# A minibinder on the helical face of a ferritin-like domain

The surface this binder covers is mostly helical, a stretch of hydrophobic side chains interspersed with polar and charged ones and bordered by loops. It belongs to a ferritin-like domain-containing protein from Candidatus Vogelbacteria bacterium.

Target sequence: MQNTNDDARKSLINLLKMAHSGELAAILAYEGHALAVFDEQEKRDIRKIQNEEVVHRNKVKQILGKLGESPSLVREMYMWLIGSVVGLVCLLTKYLPTSWFFAMYGAGKLEANNILEYSHAAQFAVKAGLPQLVPELMEMSAVEAQHEEYFHKKTASHFLGGYIPLWRH

Starting minibinder, 86 residues: DDDDDDDDDDEEDENIIRSVQRARFEWLLIFLLELLIAAEFVAKKNGGSEKVIKLIRFLIKIILKLLKLFNGFDEFDEERFRKLRK

Predicted structure:
Amino acid sequence: MQNTNDDARKSLINLLKMAHSGELAAILAYEGHALAVFDEQEKRDIRKIQNEEVVHRNKVKQILGKLGESPSLVREMYMWLIGSVVGLVCLLTKYLPTSWFFAMYGAGKLEANNILEYSHAAQFAVKAGLPQLVPELMEMSAVEAQHEEYFHKKTASHFLGGYIPLWRH
Amino acid sequence: DDDDDDDDDDEEDENIIRSVQRARFEWLLIFLLELLIAAEFVAKKNGGSEKVIKLIRFLIKIILKLLKLFNGFDEFDEERFRKLRK
Repeated sequence: MQNTNDDARKSLINLLKMAHSGELAAILAYEGHALAVFDEQEKRDIRKIQNEEVVHRNKVKQILGKLGESPSLVREMYMWLIGSVVGLVCLLTKYLPTSWFFAMYGAGKLEANNILEYSHAAQFAVKAGLPQLVPELMEMSAVEAQHEEYFHKKTASHFLGGYIPLWRH
Repeated sequence: DDDDDDDDDDEEDENIIRSVQRARFEWLLIFLLELLIAAEFVAKKNGGSEKVIKLIRFLIKIILKLLKLFNGFDEFDEERFRKLRK
């Protein structure tokens, strides 16, 4: 029992550090994505999603702090670079006919993964003897599911959706 | 008996972590693909070297093959997609 709680606690911490850096990459990517879309409602929608990722990143940092941990500096630096590059790609390619689809498709794939990250974190929290964390983690997972639904609908409506299979919904 | 089940839990936990890492790699590949498509377009429009254009197309092919491994692109028609980009 004690060893399984310690192992689950280490897995929870590892996954939360991954989630914190992943949210940073998402925030940076969504900056470029929002600038790249021409439709004003889509810009507002992506900005709203981006702001919710900022909230999630802050919540993950607070949970890590309660566990005596902090974000991994190396993961933060790596994901900062990758998110910045992705955001720049979205912006610099905005006038290409395929860029809208790949930006929406990539965002949907990212959000589908985020659903699982937070639900798995909740599973680890239970195993670690920390069930009080579950409501907040599952709420974050549910918000990511709303983001995934948005991008899924966008990519499903595009003609390239006939060439590139959509992720499971 | 419950002690014997601990190895199964550890293996499942490692699979979860690996699945997150794979999804992130797939995410990066999608945007790398977009970048390579943009580079191909720019190189063709600006009269770029045939060697550079061939290299870009080779890299696109590799990225598409990797995406098939992760995305279930089994029915993806690479030839049809290549023609669409011409």

All structures and outcomes here are model predictions, not experimental results. Each step makes one or two substitutions in the best design so far and is judged against it.

## The binder's first helix and its flanking contacts

Step 1. Binder Ala23 rests against target Asn113, and Arg80, in the binder's third helix, against target Tyr163. Do tryptophan in place of Ala23 and methionine in place of Arg80 improve recognition of the target?

Prediction: No, recognition worsens. The variant cannot be placed reliably on the target, and neither substitution can be blamed alone.

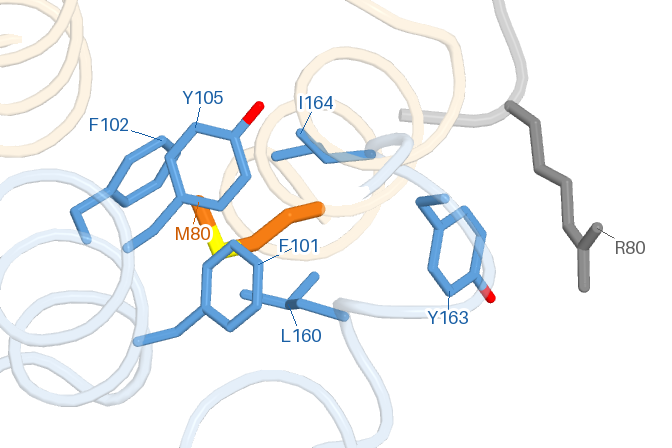
Methionine (orange) in place of Arg80 (gray), overlaid on the earlier pose, with target residues including Tyr163 and Ile164 in blue. Here and below, any dashes link polar atoms that lie close in one sampled model; the discussion ignores those that don't recur across predictions.

Step 2. Binder Phe41 lies against Leu96 in a target loop. Would the variant with glutamine in place of Phe41 bind the target better or worse?

Prediction: Far worse. No dependable binding pose emerges. A polar amide is probably a poor replacement for a ring that covers a leucine.

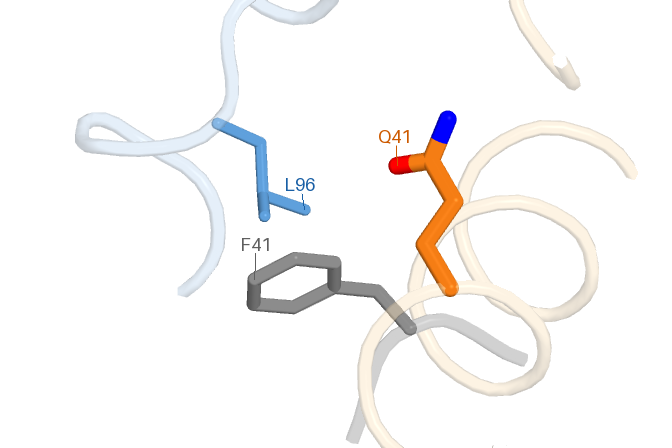
Glutamine in place of Phe41, overlaid on the earlier pose beside target Leu96.

Step 3. Binder Trp27 nestles among target Ala25, Ala29, Ile82, Val86, Gly106 and Leu110, and hydrogen-bonds to the Gly106 backbone. Does phenylalanine in place of Trp27 give the target a stronger partner?

Prediction: No, a weaker one, with an uncertain pose. The smaller ring probably fills this hydrophobic pocket less completely.

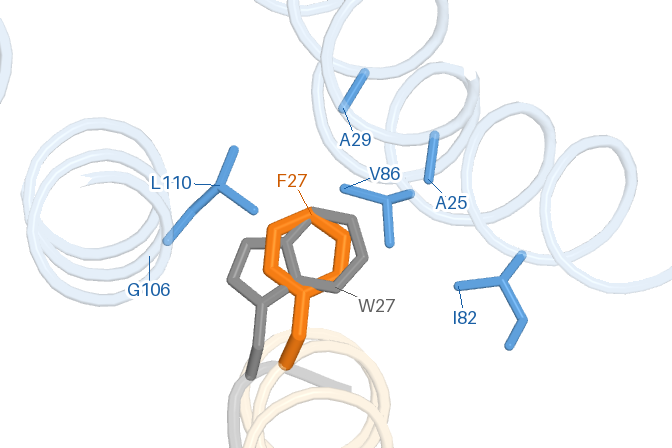
Phenylalanine in place of Trp27, among target Ala25, Ile82, Val86, Gly106 and Leu110.

Step 4. Binder Glu34 hydrogen-bonds to target Thr93 and touches Ser99 and Phe102, while Phe73, in a binder loop, meets target Ile164. Do tyrosine in place of Glu34 and glutamate in place of Phe73 improve recognition?

Prediction: No, recognition worsens sharply. The complex has no reliable arrangement. Added bulk at position 34, a charge beside Ile164, or both could be responsible.

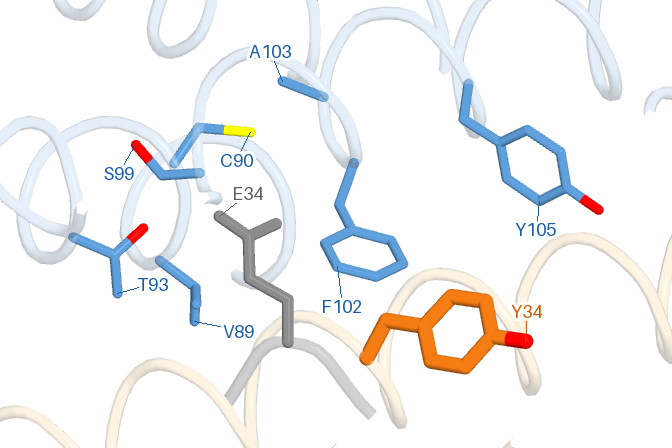
Tyrosine in place of Glu34, near target Thr93, Ser99 and Phe102.

Step 5. Binder Glu26 forms a salt bridge with target Lys109. Would the variant with aspartate in place of Glu26 bind better or worse?

Prediction: Much worse, and its position on the target is unresolved. Aspartate keeps the charge but is one carbon shorter, which suggests that reach matters. The starting design remains the best so far.

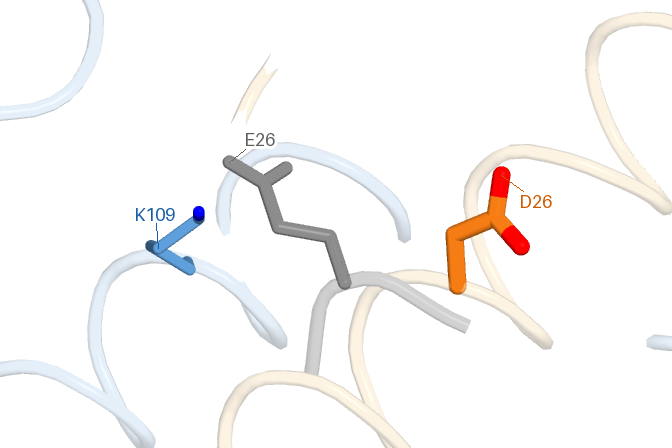
Aspartate in place of Glu26, beside target Lys109.

## The binder's acidic tip and the patch around target Thr93

Step 6. Binder Asp6 only grazes target Thr4. Does serine in place of Asp6 make a stronger partner?

Prediction: Yes, a stronger one, and Ser6 is carried forward. It makes no consistent target contact at this stage, so the contacts do not explain the gain.

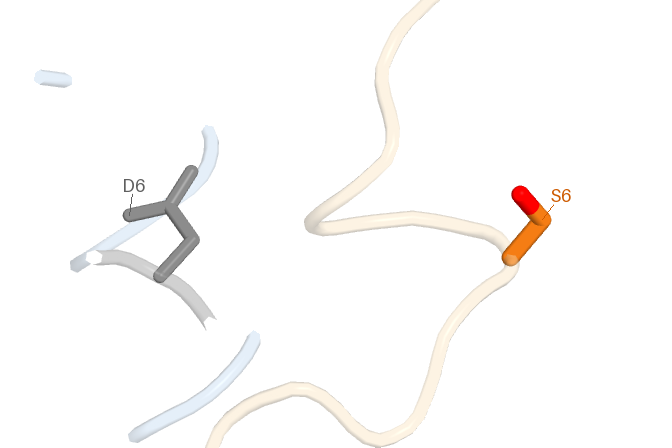
Serine in place of Asp6, with the earlier binder overlaid on the new pose and no target residue near enough to draw.

Step 7. Binder Glu34 still sits against target Thr93, Ser99 and Phe102. Does phenylalanine in place of Glu34 improve recognition?

Prediction: No, recognition is far poorer, with no trustworthy pose. The ring cannot keep the hydrogen bond to Thr93 and may crowd the site, as tyrosine may in step 4.

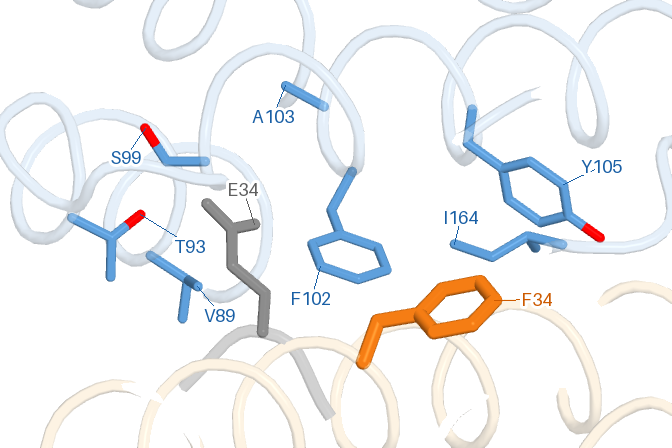
Phenylalanine in place of Glu34, near target Val89, Thr93 and Phe102.

Step 8. Binder Ala23 touches target Asn113, and binder Glu34 bonds to target Thr93. With glycine in place of Ala23 and valine in place of Glu34, would the variant bind better or worse?

Prediction: Far worse. The model cannot settle on a placement. Glycine may loosen the helix, and valine's side chain cannot hydrogen-bond, but their effects are not separable here.

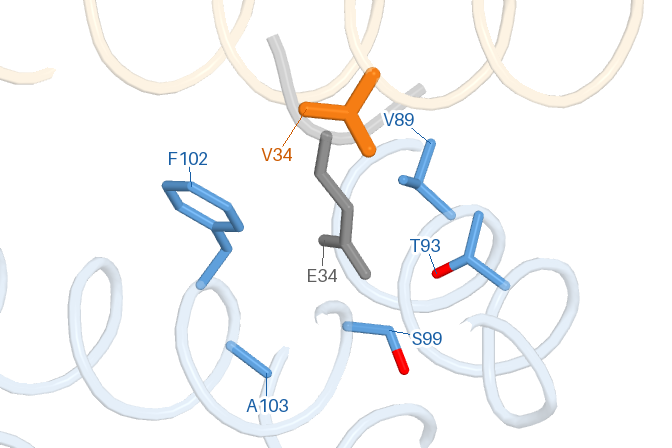
Valine in place of Glu34, near target Thr93, Ser99 and Phe102.

Step 9. Binder Asp10 sits close to another negative charge, target Asp7. Does histidine in place of Asp10 give the target a stronger partner?

Prediction: No, an equivalent one, so Asp10 stays. His10 merely brushes Asp7, and the repulsion it removes seems to cost little.

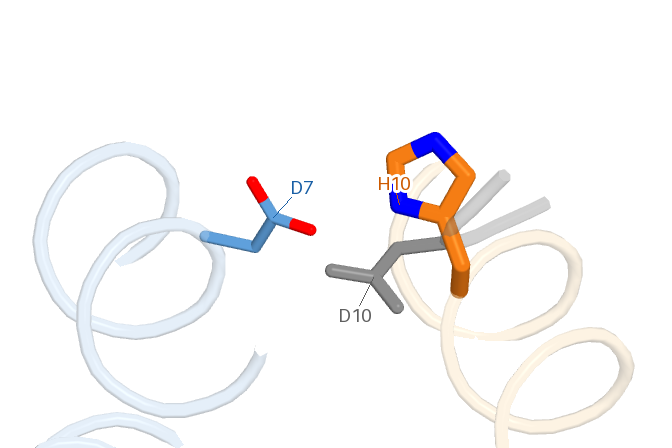
Histidine in place of Asp10, beside target Asp7.

Step 10. Binder Glu34 brings a negative charge to target Thr93, Ser99 and Phe102. Does asparagine in place of Glu34 improve recognition?

Prediction: Yes, recognition improves, and Asn34 is kept. It retains the Thr93 hydrogen bond and the Phe102 contact. A compact, neutral amide plausibly suits this partly hydrophobic patch, offering the bond without a charge or a bulky ring.

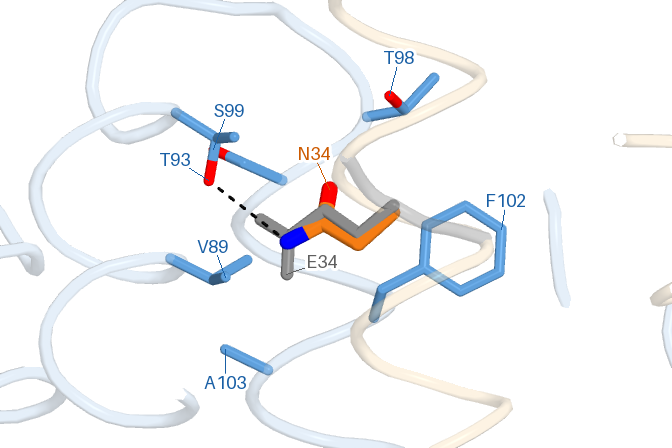
Asparagine in place of Glu34, near target Thr93, Ser99 and Phe102.

## Around target Met18 and Val86

Step 11. Binder Arg24 touches target Met18 and Met79, hydrogen-bonds to the Met18 backbone and forms a salt bridge with Glu117. Binder Ala38 lies against target Thr93 and Leu96. Would the variant with glutamate in place of Arg24 and aspartate in place of Ala38 bind the target better or worse than the best design so far?

Prediction: Much worse. Glu24 keeps only the Met79 contact and faces the like charge of Glu117. Asp38 hydrogen-bonds to target Thr98 and Ser99 but puts a charge against Leu96. Binder Ile37, Phe41 and Phe73 lose contact with target Thr98, Leu96 and Pro165, respectively. Either new charge could contribute.

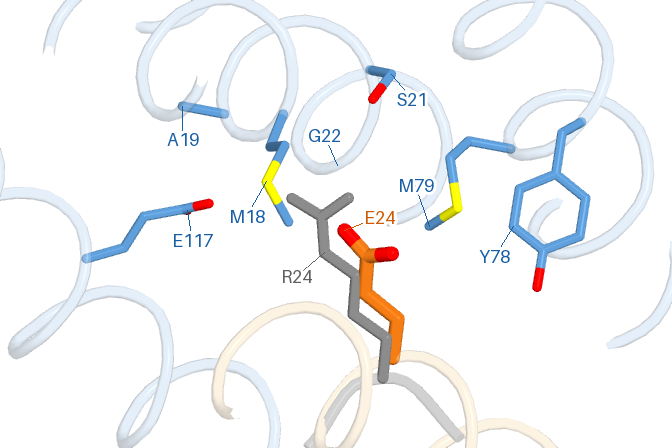
Glutamate in place of Arg24, near target Met18, Met79 and Glu117.

Step 12. Binder Phe31 presses against target Val86, Cys90, Ala103 and Gly106, while Glu78, in the binder's third helix, has no lasting target contact. Do threonine in place of Phe31 and glutamine in place of Glu78 make a stronger partner?

Prediction: Yes, a stronger one, and both are kept. Thr31 touches target Val86 and Val89, Gln78 stays off the interface, and binder Trp27 loses its hydrogen bond to Gly106. A smaller residue may fit more easily against the target helix, though neither substitution is tested alone.

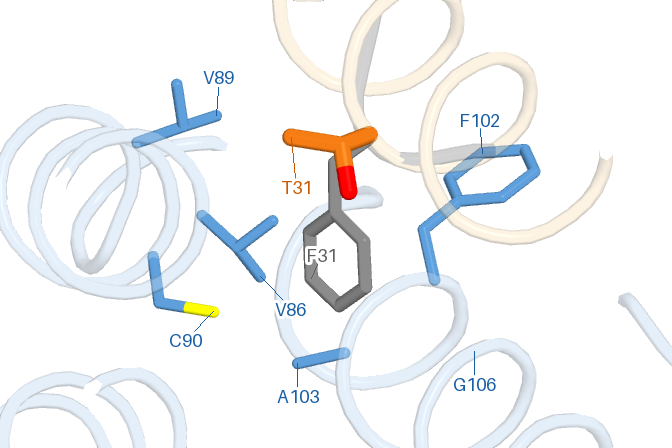
Threonine in place of Phe31, near target Val86, Val89, Cys90 and Gly106.

Step 13. Binder Arg24 engages target Met18, Met79 and Glu117, and binder Ile30 contacts target Phe102, Tyr105, Gly106 and Lys109. Do histidine in place of Arg24 and phenylalanine in place of Ile30 improve recognition?

Prediction: No, recognition worsens. His24 touches target Met79 and Leu110 but lacks arginine's polar bonds, and Phe30 misses Lys109. Among other shifts, binder Asn34 trades its bond with target Thr93 for one with the Ser99 backbone. The new contacts apparently do not offset the losses, and either substitution may be the cause.

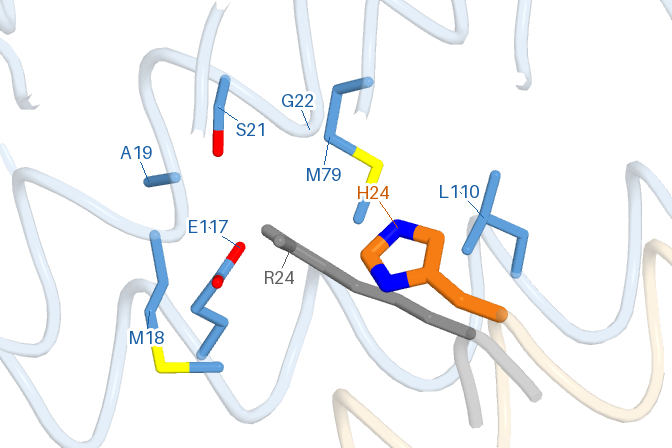
Histidine in place of Arg24, near target Met18, Met79, Leu110 and Glu117.

## The binder's loop and the charged contacts

Step 14. In the best design so far, the binder's loop residue Phe73 leans on target Tyr105 and Pro165. Would the variant with tryptophan in place of Phe73 bind the target better or worse?

Prediction: Better, and Trp73 is carried forward. It keeps both contacts, reaches target Ile164 and hydrogen-bonds to Tyr105. The indole probably helps by combining a broader surface with a hydrogen-bond donor.

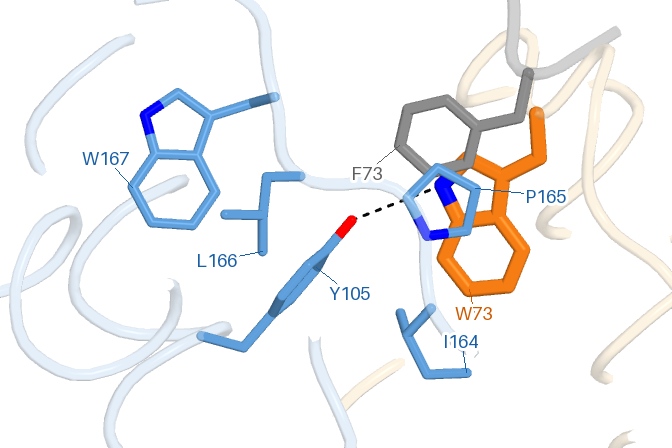
Tryptophan in place of Phe73, beside target Tyr105, Ile164 and Pro165.

Step 15. Binder Asp10 lies near target Asp7, while binder Arg24 contacts target Met18, Met79 and Glu117. Do lysine in place of Asp10 and glutamate in place of Arg24 give the target a stronger partner?

Prediction: No, an equivalent one, and neither is kept. Lys10 hardly reaches Asp7, and Glu24 touches only Met79. Gains elsewhere, including a salt bridge from binder Asp13 to target Lys127, may compensate. This hints that Asp38 is the larger problem in step 11, without proving it.

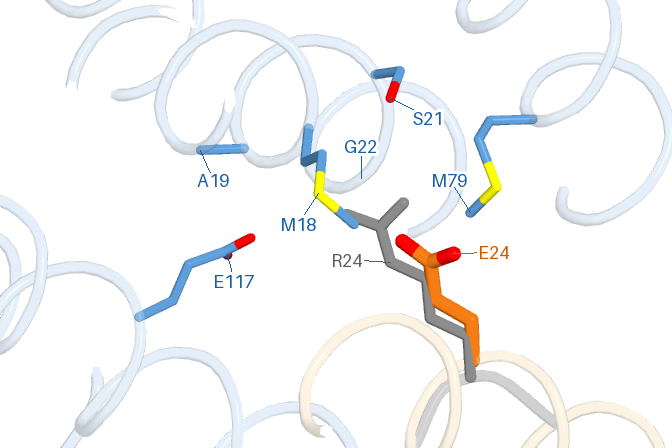
Glutamate in place of Arg24, with target Met18, Met79 and Glu117.

## What this surface wants from a binder

The overall best design comes from step 14 and is predicted to be far better than the start. It carries Ser6, Thr31, Asn34, Trp73 and Gln78.

Final sequence: DDDDDSDDDDEEDENIIRSVQRARFEWLLITLLNLLIAAEFVAKKNGGSEKVIKLIRFLIKIILKLLKLFNGWDEFDQERFRKLRK

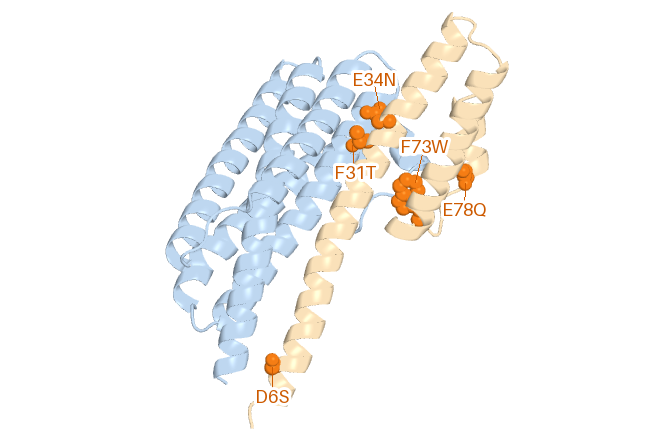
The whole final complex, with the target pale blue, the binder pale orange and the side chains that differ from the start as orange spheres.

Along the binder's first helix, the predictions favor tryptophan at 27 for the hydrophobic pocket, glutamate at 26 to reach target Lys109, a compact neutral amide at 34 for target Thr93, and a hydrophobic ring at 41 over target Leu96. In the loop, they favor tryptophan at 73 against target Tyr105, Ile164 and Pro165. Serine at 6 helps for unclear reasons, although it hydrogen-bonds to target Asp7 in the final model. Threonine at 31 and glutamine at 78 are supported only as a pair. Position 10 appears tolerant, and binder Arg24 may be more replaceable than its contacts suggest.

The predictions argue against shrinking binder Trp27 to phenylalanine, shortening Glu26, making Phe41 polar or putting an aromatic ring at 34. More tentatively, they disfavor a negative charge at 38.